User: Which surface of the target does this three-helix minibinder cover? The target is the small ribosomal subunit protein uS8 from Bacteria candidate phyla.

Target sequence: MNTDPIADMLTRIRNAVRRQMKEVVLPHSRLKAEIGKLLVNRGYINKCEVSTNDAGRKIIQLSLRYDGIAPAIEGIQRMSKPGQRIYEGSNKLNKLMIIHTGDTVVSTTNGLMTGKQAIKAGLGGEVLFRIW

Starting binder sequence: MLSYERAVDVIYEIAFLFYEFMKKGIIPNARELRRKKREVLRELLKYVRPSDRREVREAYREVVRRAMRLL

This is the structural model for those sequences.
Amino acid sequence: MNTDPIADMLTRIRNAVRRQMKEVVLPHSRLKAEIGKLLVNRGYINKCEVSTNDAGRKIIQLSLRYDGIAPAIEGIQRMSKPGQRIYEGSNKLNKLMIIHTGDTVVSTTNGLMTGKQAIKAGLGGEVLFRIW
Amino acid sequence: MLSYERAVDVIYEIAFLFYEFMKKGIIPNARELRRKKREVLRELLKYVRPSDRREVREAYREVVRRAMRLL
């Protein structure tokens, strides 16, 4: 049973990038489709398409982006894992954030956006993951 | 070395994480926030050109303040 579908999606993307795959296929959900659209808008993937497979089930197909052999996605971190471990490793996290400028993906009442967009809009929300 | 504009992008990411940590109680109070805020600024400034450090410090404080108002 998959109780964290966002973590599952991110793991599948991370594994596909590591394997230099062109695409990732996922079961559809509205949230996953919204994540895919944000990733396209922020330049991490080339395309997010919704379609129906041979069995009649909706799917999402993500077209991964590479610059030569270098993936556009360097890393992904699910932020709803126990926050205590993130806090305890703050020196490592601080260095990673400073060296690897990326996007914090936030769920707000106005939908998914980056942390920068949320601050500028005056909207709080829940961090889903960081990507860089 | 980070350009000023890249440093500001980093500042926004840091500020939103401070908001998240305060919201979830990972940073439990204002004293701990002030301590962590100083530590992270000190680390950030190591990657900033000396000529930009004053402006980056000012931007950091302002953007973090804005993020804390979201609480």

Expert: It covers a patch running from the target's helix around M97 and I98, across strands bearing T104, V106 and V127, to the helix bearing K116 and I119 and the loop after it. The binder's first helix makes most of the contacts, flanked by the other two. Residues numbered 79 or higher here belong to the target, and lower ones to the binder. Every structure and outcome reflects how a prediction model sees the interface, with nothing measured in a lab.

User: What does Y12H+L17F+K24R do?

Expert: It scores far below the start. Binder Y12 originally lies against target K116, I119 and K120, L17 meets M97, and K24 only grazes the surface. The variant cannot be placed with confidence, so its new contacts are unknown. Histidine may cover too little, or phenylalanine may crowd M97.

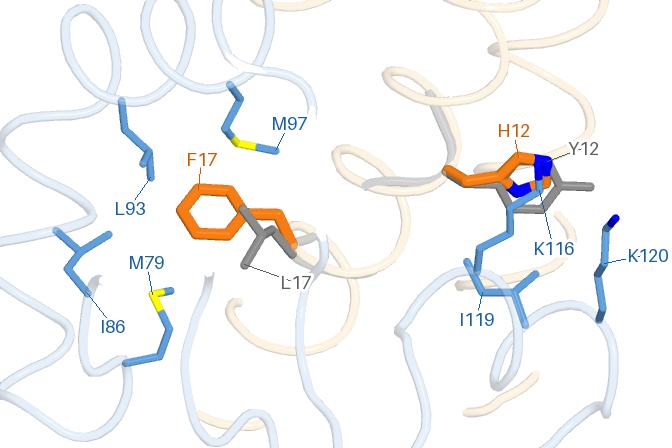
L17F and Y12H are overlaid on the earlier pose near target M97, K116 and I119, with old side chains gray, new ones orange and target residues blue. Only one of the repeated predictions is pictured each time, with dashes for its possible hydrogen bonds; the text goes by what most predictions agree on, which may be fewer bonds.

User: How about E13Y+F16L+R66P?

Expert: Predicted affinity falls steeply, and no reliable pose emerges. Binder E13 hydrogen-bonds to target T104 and pairs with R130, while F16 nestles among V106, G115, A118, I119 and V127. Tyrosine cannot form that salt bridge, leucine offers less surface, and proline may kink the third helix.

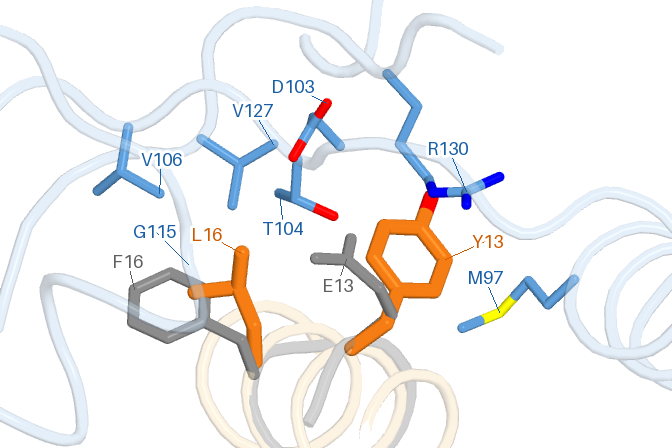
F16L and E13Y are overlaid on the earlier pose beside target T104, V106 and V127.

User: And V10D+L44V+A67P?

Expert: This set is predicted to diminish binding greatly. Binder V10 and L44 both touch target I98, and A67 touches I119. The new arrangement is uncertain, but a charge against a greasy patch, a shorter side chain and a proline within a helix are all plausible costs.

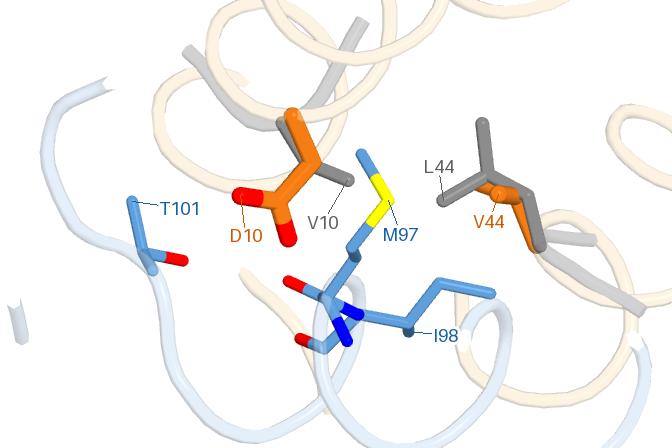
V10D and L44V are overlaid on the earlier pose near target M97, I98 and T101.

User: What happens with V8E+V10A+E13N?

Expert: It scores above the start and becomes the running best. Binder E13 sits close to the like charge of target D103. Neutral N13 gives up the R130 salt bridge but keeps hydrogen bonds to T104 and adds one to the G102 backbone. A10 has only slight contact with M97 and I98, and E8 brushes K116. Elsewhere, binder F16 picks up target G125, and F21 picks up Y87. Relief of charge repulsion is a reasonable inference, though the three replacements share the credit.

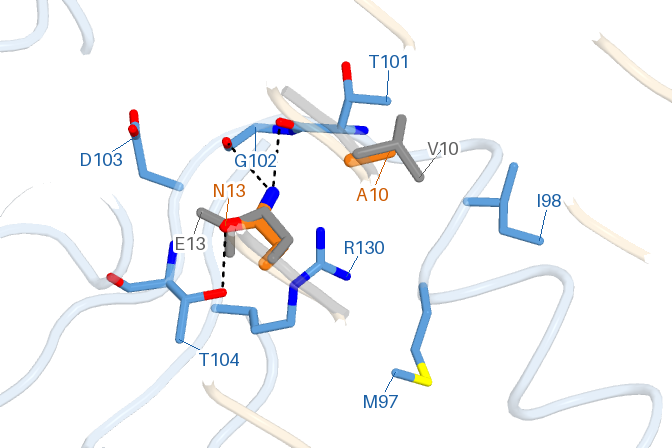
E13N and V10A are shown with target I98, G102, D103 and T104.

User: From there, what about Y12E+R66Y+A67I?

Expert: Predicted affinity falls far below that of the running best, leaving the placement unresolved. Glutamate might seem to suit the target's K116 and K120, but it lacks the ring that binder Y12 lays against them and I119. The bulkier I67 could also crowd target I119.

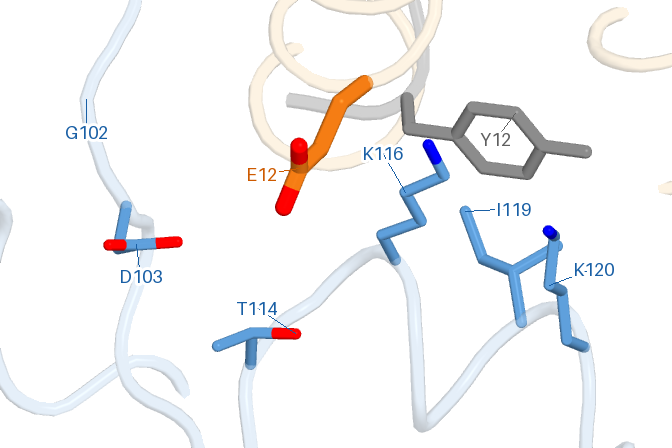
Y12E is overlaid on the earlier pose by target K116, I119 and K120.

User: How does I14E+I26L+L70R fare?

Expert: It scores much lower, with no dependable pose. Binder I14 rests on target M97, I26 on Y87, and L70 on I119 and the G122 to G124 loop. Two of these nonpolar side chains become charged, which probably makes them costly to bury.

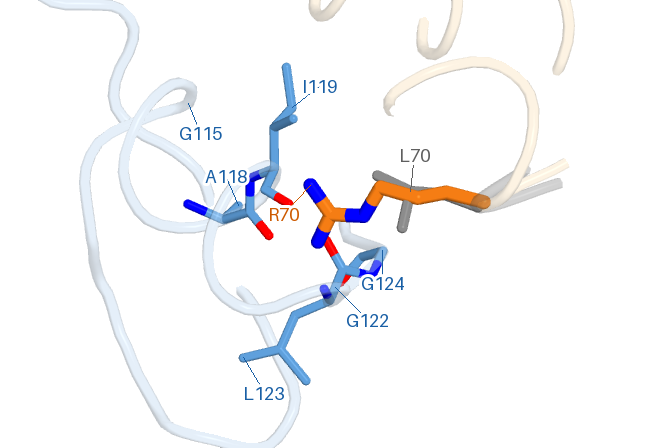
L70R is overlaid on the earlier pose near target I119, G122, L123 and G124.

User: What comes of Y12F+E20I+L70V?

Expert: A large loss of binding is predicted, and the binder's position is unclear. Y12 loses its hydroxyl, E20 beside target V127 loses its charge, and L70 shortens. Valine may fail to reach the target's loop, and it also favors helices less than leucine does.

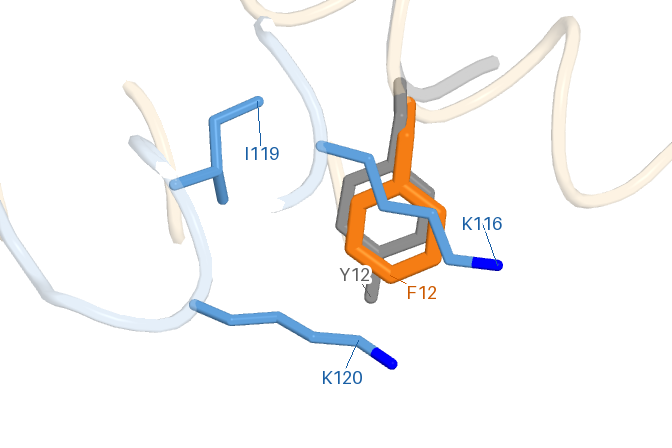
Y12F is shown with target K116, I119 and K120.

User: And Y12F+F21I+K23R?

Expert: The variant scores far below the running best. Binder F21 leans on target Y87, and K23 hydrogen-bonds to the G125 backbone. Isoleucine removes an aromatic partner and arginine changes the donor's shape, but without a trustworthy pose neither can be singled out over Y12F.

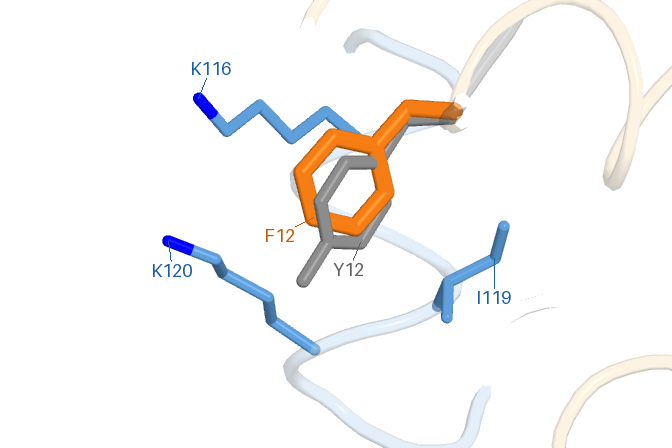
Y12F is overlaid on the earlier pose against target K116, I119 and K120.

User: What is the result of A10G+Y12L+E39D?

Expert: Predicted affinity drops sharply, and no clear docking remains. Binder A10 and E39 hardly engage the target, whereas Y12 spans three of its residues. Leucine may cover them poorly, and glycine and aspartate could each loosen a helix.

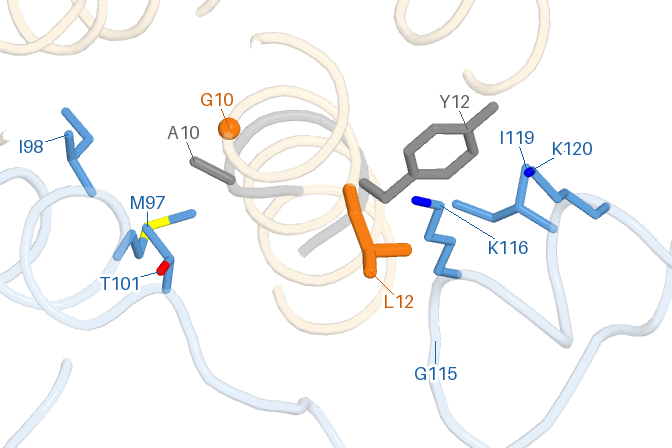
Y12L and A10G are overlaid on the earlier pose near target I98, K116 and I119.

User: Where does D9L+I14Y+F21L land?

Expert: It lands far below the running best, with its pose in doubt. Leucine cannot keep binder D9's salt bridge to target K116. Tyrosine may be too large for I14's spot on M97, and F21L takes away the ring next to Y87.

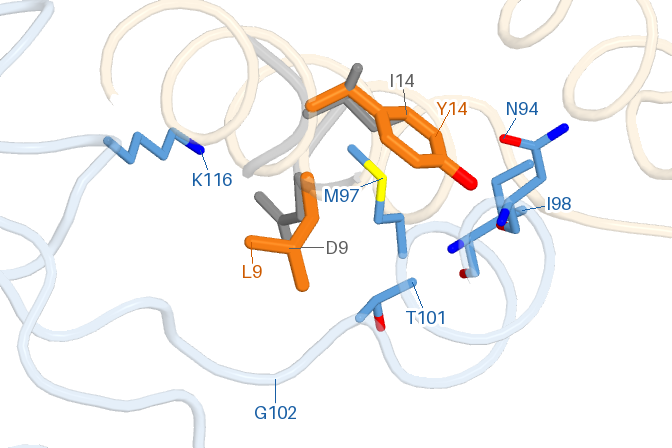
I14Y and D9L are overlaid on the earlier pose beside target M97, I98 and K116.

User: What about R6G+Y12F+R66N?

Expert: These replacements are predicted to diminish binding substantially. Binder F12 still lies on target K116, I119 and K120, as tyrosine does. G6 grazes H100 where R6 grazes T101, and N66 loses a faint touch on I119. Such small contact changes do not explain the drop. The missing hydroxyl or a less stable helix might contribute.

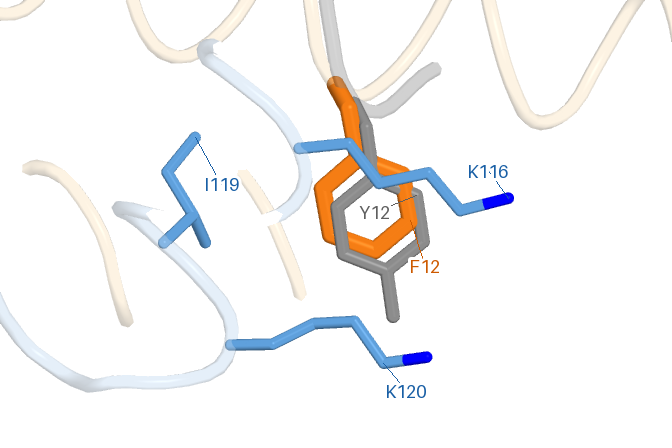
Y12F is drawn beside target K116, I119 and K120.

User: How does E20R+K24L+E39P compare?

Expert: It scores far lower and has no settled placement. Binder E20 lies on target V127, while K24 and E39 are peripheral. Reversing the charge at 20 may disturb that edge of the site, but proline in the second helix is also a suspect.

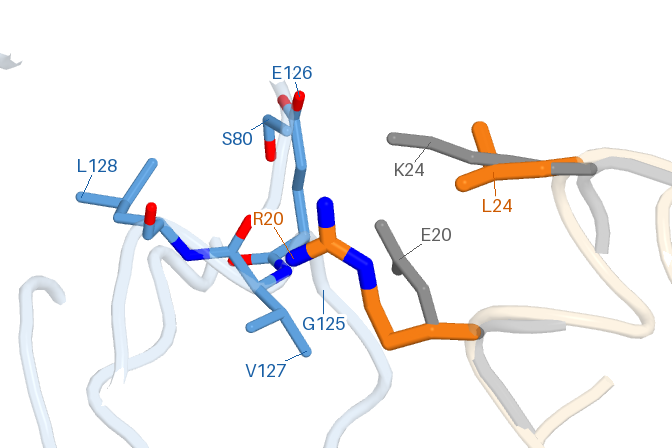
E20R and K24L are overlaid on the earlier pose near target S80, E126 and V127.

User: And R6Q+F16N+K36R?

Expert: Predicted affinity falls a long way, and the complex is poorly defined. Binder R6 and K36 only skim the target, but F16 fills the hollow between V106, A118, I119 and V127. A small polar asparagine there seems the likeliest cause.

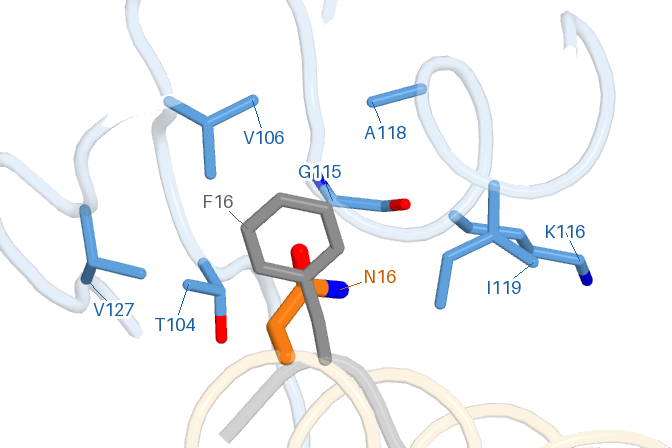
F16N is shown among target V106, A118, I119 and V127.

User: What does L17F+Y19S+L44M give?

Expert: It scores far below the running best, without a credible pose. Binder Y19 lies over target G124 and hydrogen-bonds to the G125 backbone, which serine is probably too short to reach. The other replacements reshape the side chains facing target M97 and I98.

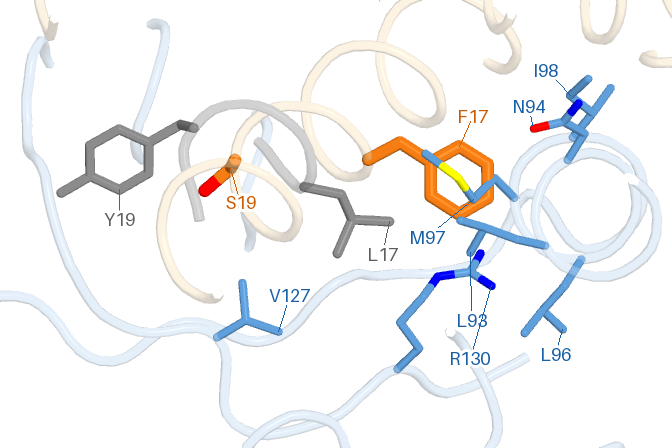
L17F and Y19S are overlaid on the earlier pose, with target M97, I98 and V127 drawn.

User: What happens with A15F+E43R+Y47H?

Expert: Binding is predicted to diminish markedly, and the new contacts cannot be established. Binder A15 just reaches target I119, so phenylalanine may lack room. E43 and Y47 both cover I98. Arginine could be repelled by the target's nearby K95, and histidine offers less nonpolar surface.

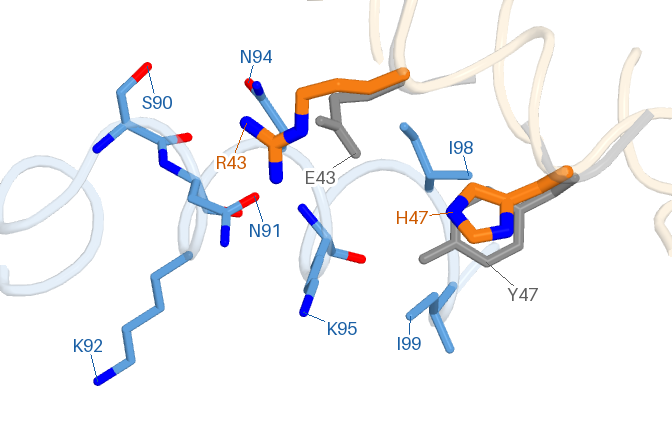
Y47H and E43R are overlaid on the earlier pose near target K95, I98 and I99.

User: How about Y12Q+E20G+L70I?

Expert: Predicted affinity plunges, with no firm pose to inspect. Glutamine removes binder Y12's ring from target I119, glycine leaves no side chain for V127, and isoleucine branches closer to the backbone than L70 does. Each could loosen the fit.

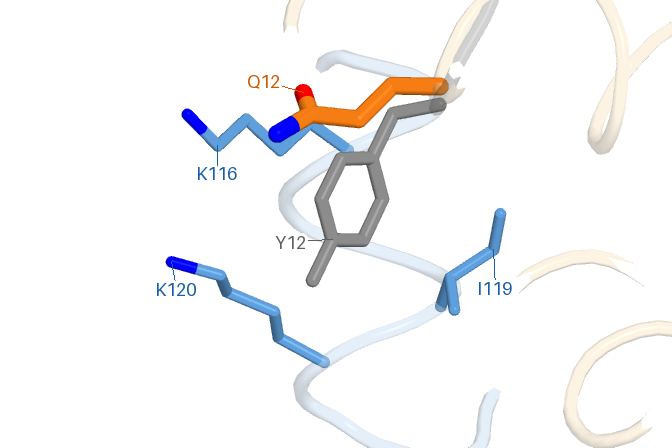
Y12Q is overlaid on the earlier pose next to target K116, I119 and K120.

User: And E8F+F16H+V40L?

Expert: This variant scores much worse than the running best and cannot be docked convincingly. Binder E8 and V40 make only glancing contacts. Histidine keeps a ring at 16, but a smaller, more polar one, which probably suits the hollow by target V106 and V127 poorly.

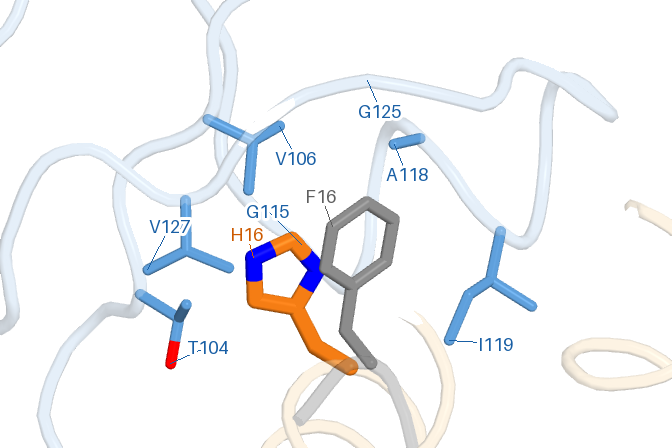
F16H is overlaid on the earlier pose among target V106, A118, I119 and V127.

User: What does K36A+R66L+L70M do?

Expert: It is predicted to boost binding greatly and becomes the running best. Binder M70 meets the same target residues as L70, namely I119 and G122 to G124. L66 brushes I119 just as R66 does, and A36 gives up faint contacts around N94. Farther away, binder L2 and D9 gain target T101, and N13 gains a hydrogen bond to the H100 backbone, while L44 and Y47 leave I98. The local contacts do not account for the gain. Flexible methionine and helix-friendly alanine may let the binder settle differently, but no replacement is isolated.

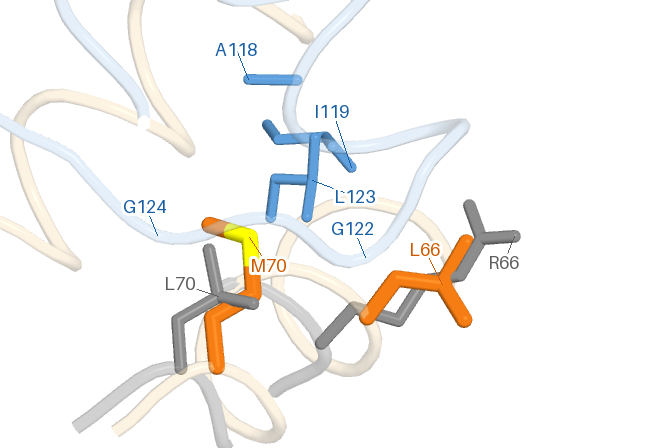
L70M and R66L are shown with target I119, G122, L123 and G124.

User: Which design is best overall?

Expert: The one carrying V8E+V10A+E13N and K36A+R66L+L70M. It scores far above the start, and its interface is predicted with confidence.

Final binder sequence: MLSYERAEDAIYNIAFLFYEFMKKGIIPNARELRRAKREVLRELLKYVRPSDRREVREAYREVVRLAMRML

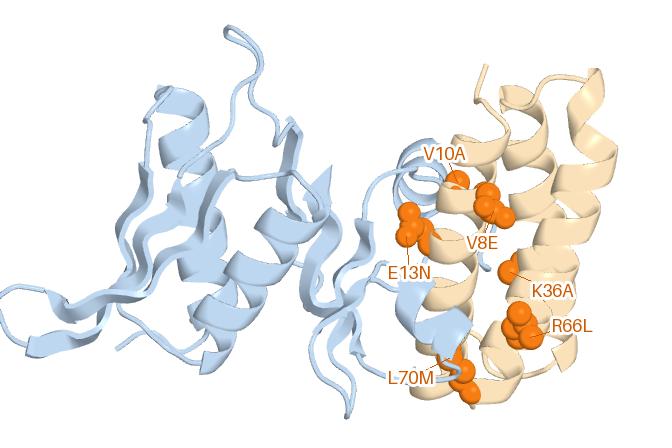
The final complex has the target in pale blue, the binder in pale orange and the side chains that differ from the start as orange spheres.

User: So what does this target want from a binder?

Expert: The predictions favor a nonpolar core around target I119, with binder F16 in the adjoining hollow, Y12 against K116 and K120, and M70 reaching the G122 to G124 loop. Every variant that replaces Y12 or F16 scores far lower, though always with other replacements present. On the other side, binder I14, L17, V40 and L44 supply hydrophobic cover for target I98 and I99.

Around that core, the best design uses acidic E8 and D9 for target K116, neutral N13 for T104 and the H100 and G102 backbone, Y19 and K23 for the G125 backbone, and E20 for the V127 backbone.

The predictions argue against charges at the binder's nonpolar contacts, smaller or polar side chains at 16, proline or glycine within helices, and perhaps an acid facing target D103. Because replacements always come in threes, these remain inferences about each position.